# Nanobody mutations at the strands and loops of FlbD

The site on the bacterial flagellar protein FlbD posed a problem of mixed chemistry. Leucine, methionine and phenylalanine lay among charged side chains, on strands bordered by polar, proline-containing loops. A nanobody had to cover the nonpolar groups while accommodating the charges beside them.

Target sequence: MIKVTRLNDAVMVVNVEKIQSLQATPDTVITFTNHDKLMVKEPLEEISQRIVEYRRAVNCRPVDGENIGQSLHRQRVD

Starting nanobody: QVQLAESGGGLVQAGGSLRLSCAASGRTSSLLSMGWFRQAPGKERDFVAGIGYSGDRTYYADSVKGRFTITRDNYKNTLYLQMDSLKPEDTAVYYCKGIEEGYSPYSLIEVWGQGTLVTVSS

Here is the predicted structure of the unmutated complex.
Amino acid sequence: MIKVTRLNDAVMVVNVEKIQSLQATPDTVITFTNHDKLMVKEPLEEISQRIVEYRRAVNCRPVDGENIGQSLHRQRVD
Amino acid sequence: QVQLAESGGGLVQAGGSLRLSCAASGRTSSLLSMGWFRQAPGKERDFVAGIGYSGDRTYYADSVKGRFTITRDNYKNTLYLQMDSLKPEDTAVYYCKGIEEGYSPYSLIEVWGQGTLVTVSS
Repeated sequence: MIKVTRLNDAVMVVNVEKIQSLQATPDTVITFTNHDKLMVKEPLEEISQRIVEYRRAVNCRPVDGENIGQSLHRQRVD
Repeated sequence: QVQLAESGGGLVQAGGSLRLSCAASGRTSSLLSMGWFRQAPGKERDFVAGIGYSGDRTYYADSVKGRFTITRDNYKNTLYLQMDSLKPEDTAVYYCKGIEEGYSPYSLIEVWGQGTLVTVSS
């Protein structure tokens, strides 16, 4: 679970396991695996970093091994 | 429900300028990101420029960078496109697009205007 902020300043948590993609429109849009879309205030790069930190906290080691060097734009999450 | 209406199109000589407007009406409080697209005859609709809800973040297609400026006035619920140094290849129908939040925060809906024709003559 990670915290995100709606454009009306409402804070909510989302299930990282259900996130399919991120897109800048230029506002950040989260697409979930069920095709729901949520627009959030945080920049795409900040949401991507929160996902990486969540994955590291729940796993014994980083998801991509030693380095998270993928493009932050349209980052796919697993 | 949000409605979008474009205006300000017309005929202009190459090197000239136009300012397009897109007035939003209806449930404008649900309107989030906005942008401009264009469609030349026989081509697909192409991205021109986008602007975030707050107006602070903008994106431009490479073909218009430095010539076009997108702005929005959230008090007037109006999106603008200032087009300078116009070229014949800018000739197209220009469409205003909005992203609207539906009745659920998980429901984003694309809203389009009817378009305004810009013709740039040489």

All structures and binding effects described here were computed predictions, not measurements. Residues were numbered sequentially along each chain, without an antibody numbering scheme. Every mutation was made in the nanobody, and each mutant was compared with the template, the best design up to that point.

## CDR3 against the strands

The P105N/Y106I mutant scored below the starting template. In CDR3, P105 had rested on target R6, while Y106 covered target M12, F32, D36 and L38 and formed a backbone-to-backbone hydrogen bond with K37. The mutant could not be placed reliably, but the smaller, branched isoleucine may have been unable to span the ring's patch.

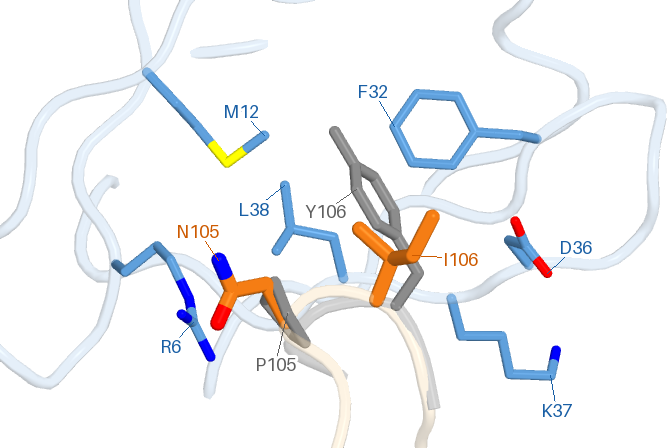
Y106I and P105N are shown with old side chains in gray, new ones in orange, and target R6, M12, F32, D36, K37 and L38 in blue. These views use one predicted model apiece and draw its polar contacts as dashes; a bond that most other predictions lack is treated as absent in the text.

E101W/Y106R/L108A was also predicted to bind more weakly. It removed the salt bridge from E101 to target R6, put a charge in place of the Y106 ring, and shortened L108, which had lain against target V29, K37 and M39. No dependable complex emerged to separate these effects.

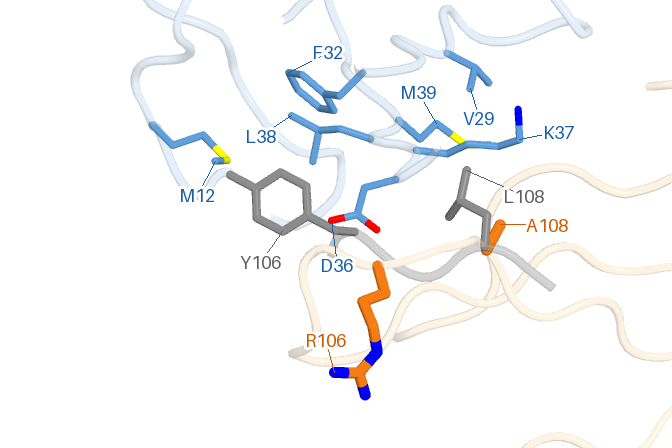
Y106R and L108A are shown with target M12, V29, F32, L38 and M39.

## The T25–D27 loop and neighboring strands

S33D/G50A scored far above the template and replaced it. In CDR1, S33 had hydrogen-bonded to target T25 and D27. The aspartate kept the T25 bond, bonded to the D27 backbone and added contact with D27 and M39, while A50 in CDR2 only grazed T25 and P26. The closer fit may have outweighed having two acids side by side, although neither mutation was tested alone.

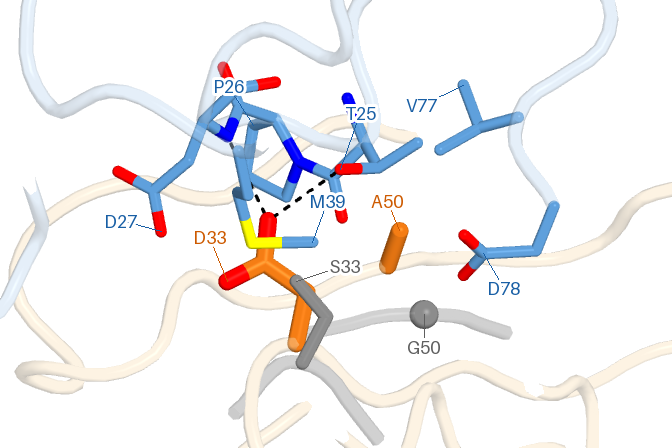
S33D and G50A are shown with target T25, P26, D27 and M39.

Combining G35R with Y106L gave weaker predicted binding. R35, at a CDR1 position previously without steady contact, touched target T25 and hydrogen-bonded to the A24 backbone. L106 retained target D36, L38 and the K37 backbone bond but no longer reached M12 or F32. That lost nonpolar coverage plausibly cost more than the arginine supplied.

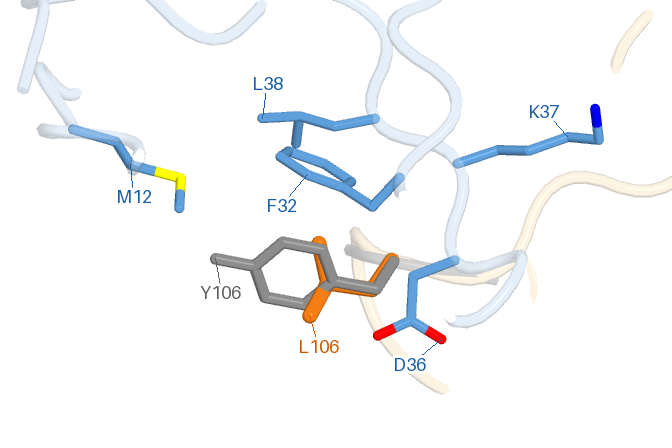
Y106L is shown with target M12, F32, D36, K37 and L38.

I51L/R57P/E110K scored far below the template and yielded no trustworthy binding mode. I51 had only brushed the target loop and E110 had no steady contact, whereas R57 in CDR2 had lain across target P26 and P43. Proline could not offer that reach and may also have distorted CDR2.

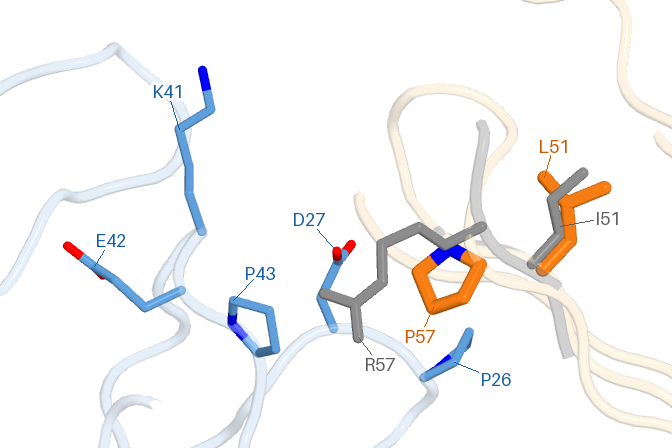
R57P and I51L are shown with target P26, D27 and P43.

P105G/L108V was predicted to bind much more weakly. G105 exchanged packing against target R6 for a backbone hydrogen bond to it. The shorter V108 kept target K37 but lost V29 and M39, and the unchanged Y106 lost F32. CDR3 thus covered less nonpolar surface, and glycine may have loosened the loop as well.

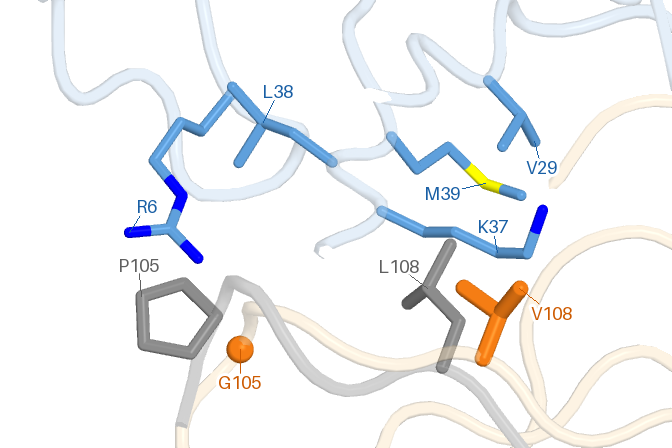
L108V and P105G are shown with target R6, V29, K37 and M39.

## CDR2 and the loop surface

The CDR2 mutant Y53R/Y59L was predicted to bind more tightly and became the template. R53 did what tyrosine had done, lying against target L7 and hydrogen-bonding to D27 through the backbone. L59 settled onto target A24 and P26, where Y59 had made no steady contact. This added nonpolar contact was a likely contributor, though a positive charge near the acidic loop may also have helped.

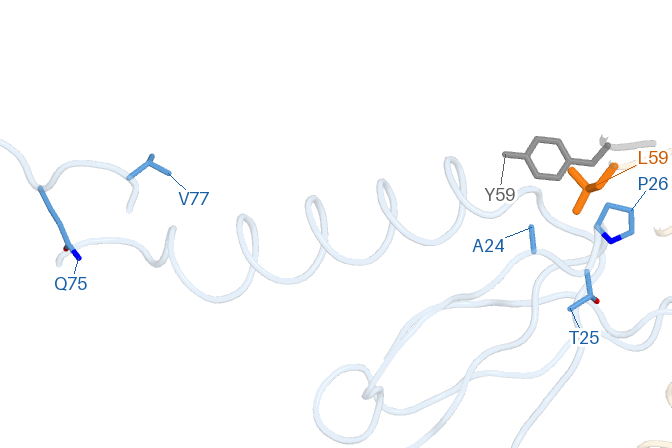
Y59L is shown with target A24, T25 and P26.

D33E/L108Y fell far below this template, and its placement was uncertain. Both mutations enlarged side chains that already met target M39. An extra methylene could have displaced the carboxylate from its bonds to target T25 and the D27 backbone, while tyrosine may have crowded the space between V29, K37 and M39.

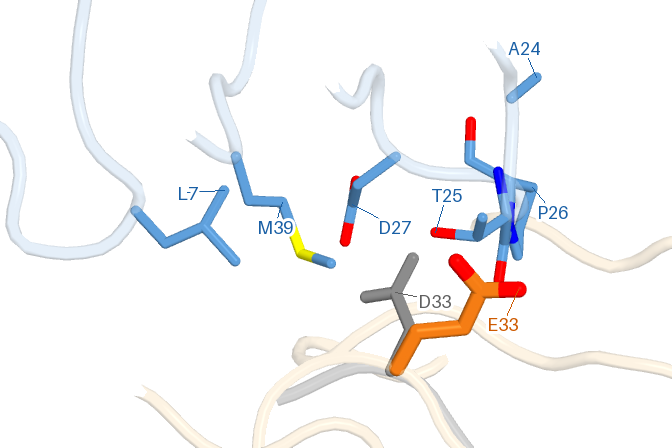
D33E is shown laid onto the template's pose, with target T25, D27 and M39.

## The R6 and L7 side of the site

E101L/P105I/S107L scored above the template, and all three mutations were carried forward. L101 gave up the salt bridge to target R6 and made no steady contact, while L107, like serine, only skimmed K37. I105 kept target R6 and extended to M12 and L38, although Y106 ceased to touch M12. Broader hydrophobic coverage from position 105 was the most evident explanation, and the salt bridge appeared dispensable in this setting.

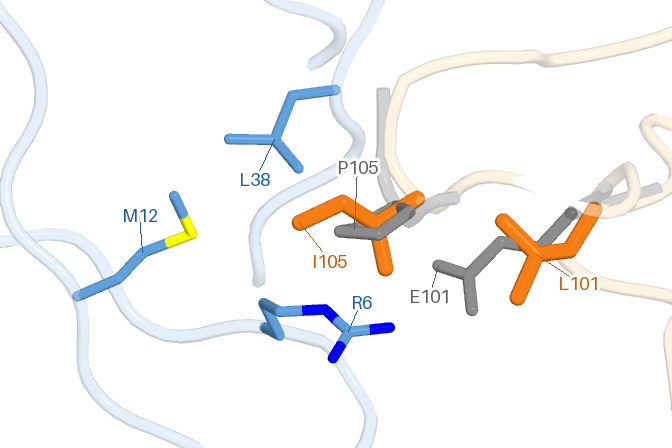
P105I and E101L are shown with target R6, M12 and L38.

Predicted binding dropped sharply with L32K/I51M, which gave no reliable complex. L32 in CDR1 had sat against target L7 and M39, whereas I51 was marginal to the interface. Bringing a charge against those two nonpolar side chains was the likelier cause.

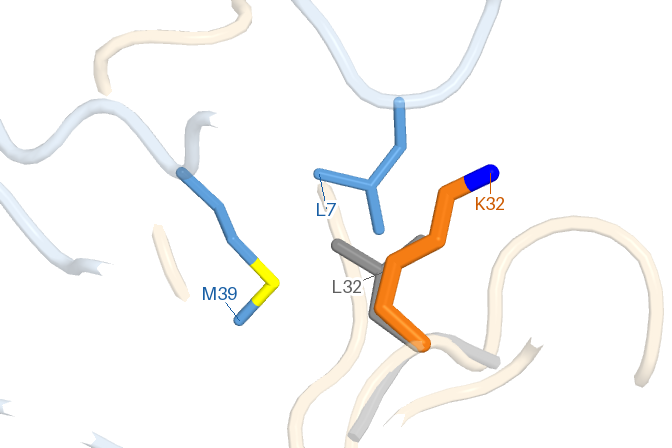
L32K is shown laid onto the template's pose, with target L7 and M39.

R53E/R57S likewise scored far below the template and could not be positioned with confidence. In this template, R57 formed a salt bridge with target D27 and a hydrogen bond to the K41 backbone, besides covering P26 and P43. Serine was too short to reproduce that network. E53, replacing the arginine beside target L7, may also have been repelled by D27.

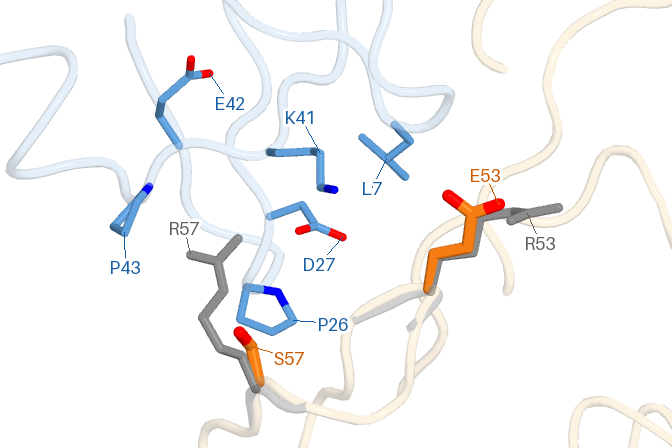
R57S and R53E are shown laid onto the template's pose, with target L7, P26, D27, K41 and P43.

## CDR1 and CDR3 across the strands

The D33S/I105G mutant was predicted to bind far more weakly. S33 regained its original hydrogen bonds to target T25 and D27 but lost the aspartate's packing against D27 and M39. G105 made no steady contact where isoleucine had covered target R6, M12 and L38. R57 also lost target P43, and Y106 lost F32 as in the earlier G105 mutant, suggesting that position 105 helped to seat the tyrosine.

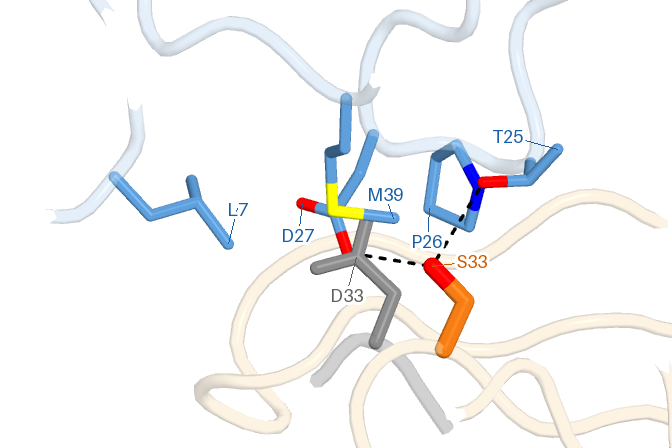
D33S is shown with target T25, P26, D27 and M39.

L32F/L108E also scored far lower, with no dependable structure. It replaced both leucines that flanked target M39. Glutamate might have paired with target K37 but was poorly suited to V29 and M39, and phenylalanine may have been too bulky beside L7.

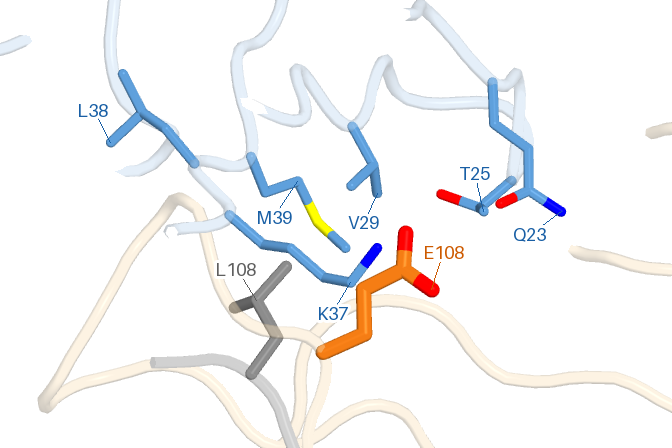
L108E is shown laid onto the template's pose, with target V29, K37 and M39.

A large loss in predicted binding followed I105T/Y106D/L108S. Small polar residues replaced the CDR3 side chains that had covered target M12, V29, F32, L38 and M39, and D106 would have brought an acid near target D36. The binding mode was unresolved, consistent with removal of the main hydrophobic contact.

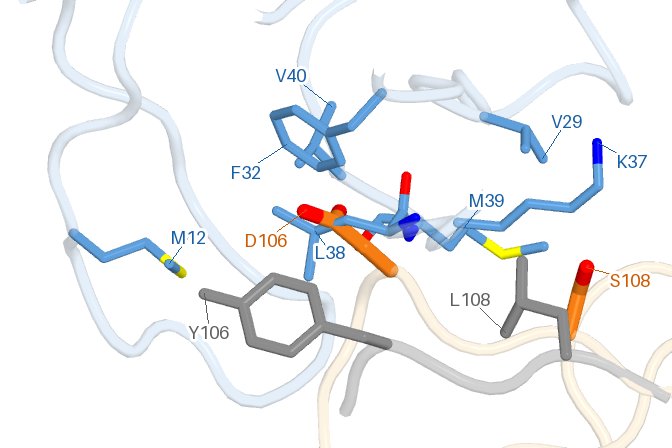
Y106D and L108S are shown laid onto the template's pose, with target V29, F32, K37, L38 and M39.

## The P26 edge

R57L/L107Y scored well below the template, a large drop that left its orientation uncertain. Leucine could in principle lie against target P26, but it could neither pair with D27 nor donate a side-chain hydrogen bond to the K41 backbone. Those losses offered a simpler explanation than the change at L107, which had scarcely met target K37.

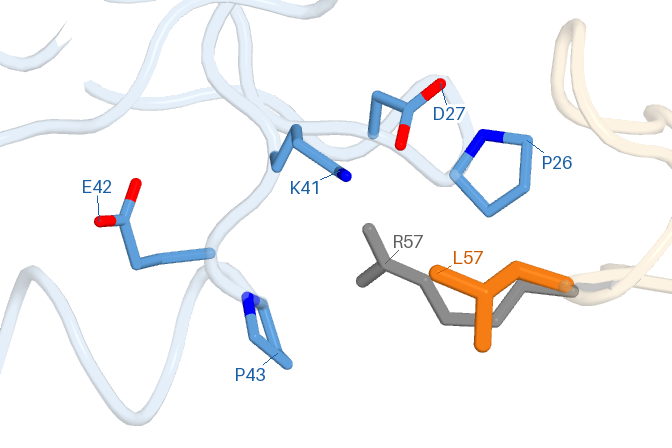
R57L is shown laid onto the template's pose, with target P26, D27, K41 and P43.

For T58F/L101W, predicted binding was much weaker. F58 in CDR2 only brushed target P26, as threonine had, and W101 had no more steady contact than leucine. The nanobody shifted on the target, but the contacts at the mutated positions did not explain the loss.

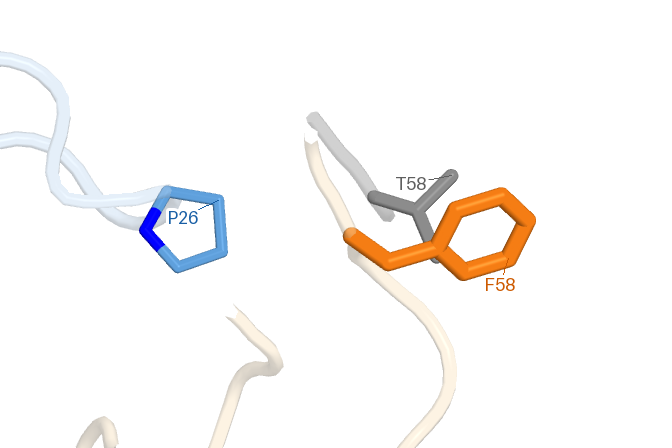
T58F is shown with target P26.

## What the site favored

The best design carried S33D, G50A, Y53R, Y59L, E101L, P105I and S107L. It scored far above the starting nanobody, and its interface was predicted with confidence.

Final nanobody: QVQLAESGGGLVQAGGSLRLSCAASGRTSSLLDMGWFRQAPGKERDFVAAIGRSGDRTLYADSVKGRFTITRDNYKNTLYLQMDSLKPEDTAVYYCKGIELGYSIYLLIEVWGQGTLVTVSS

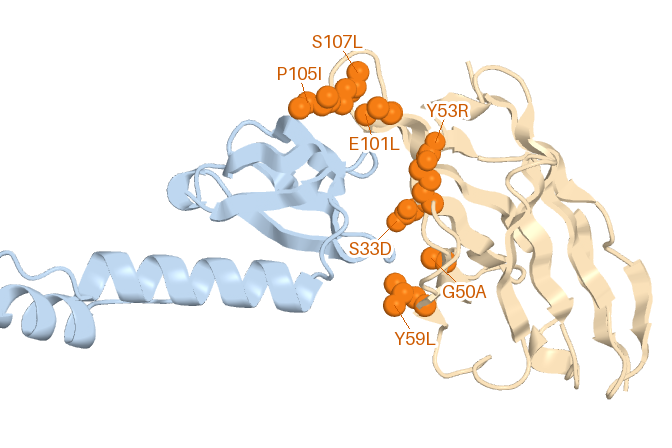
The final complex is shown with FlbD in pale blue, the nanobody in pale orange, and side chains that differ from the start as orange spheres.

Because mutations were always combined, the preference at each position remained an inference. On the strands, the predictions favored hydrophobic side chains of matched size: I105 over target R6, M12 and L38; Y106 over F32, D36 and L38, with its backbone bonded to K37; and L108 over V29, K37 and M39. The nanobody's L32 and I99, the latter never varied, completed the cover of target M39.

At the target's T25–D27 loop, the predictions favored a short hydrogen-bonding aspartate at nanobody position 33 and a leucine at 59 against A24 and P26. They also favored arginine at 53 beside target L7, and at 57, where its length and charge served P26, D27, K41 and P43 together.

The predictions argued against charged or small polar residues at nanobody positions 32, 106 and 108, glycine at 105, shrinking Y106 or L108, and replacing R57. Mutants that added aromatic bulk at 32, 58, 101, 107 or 108 also all scored below their templates.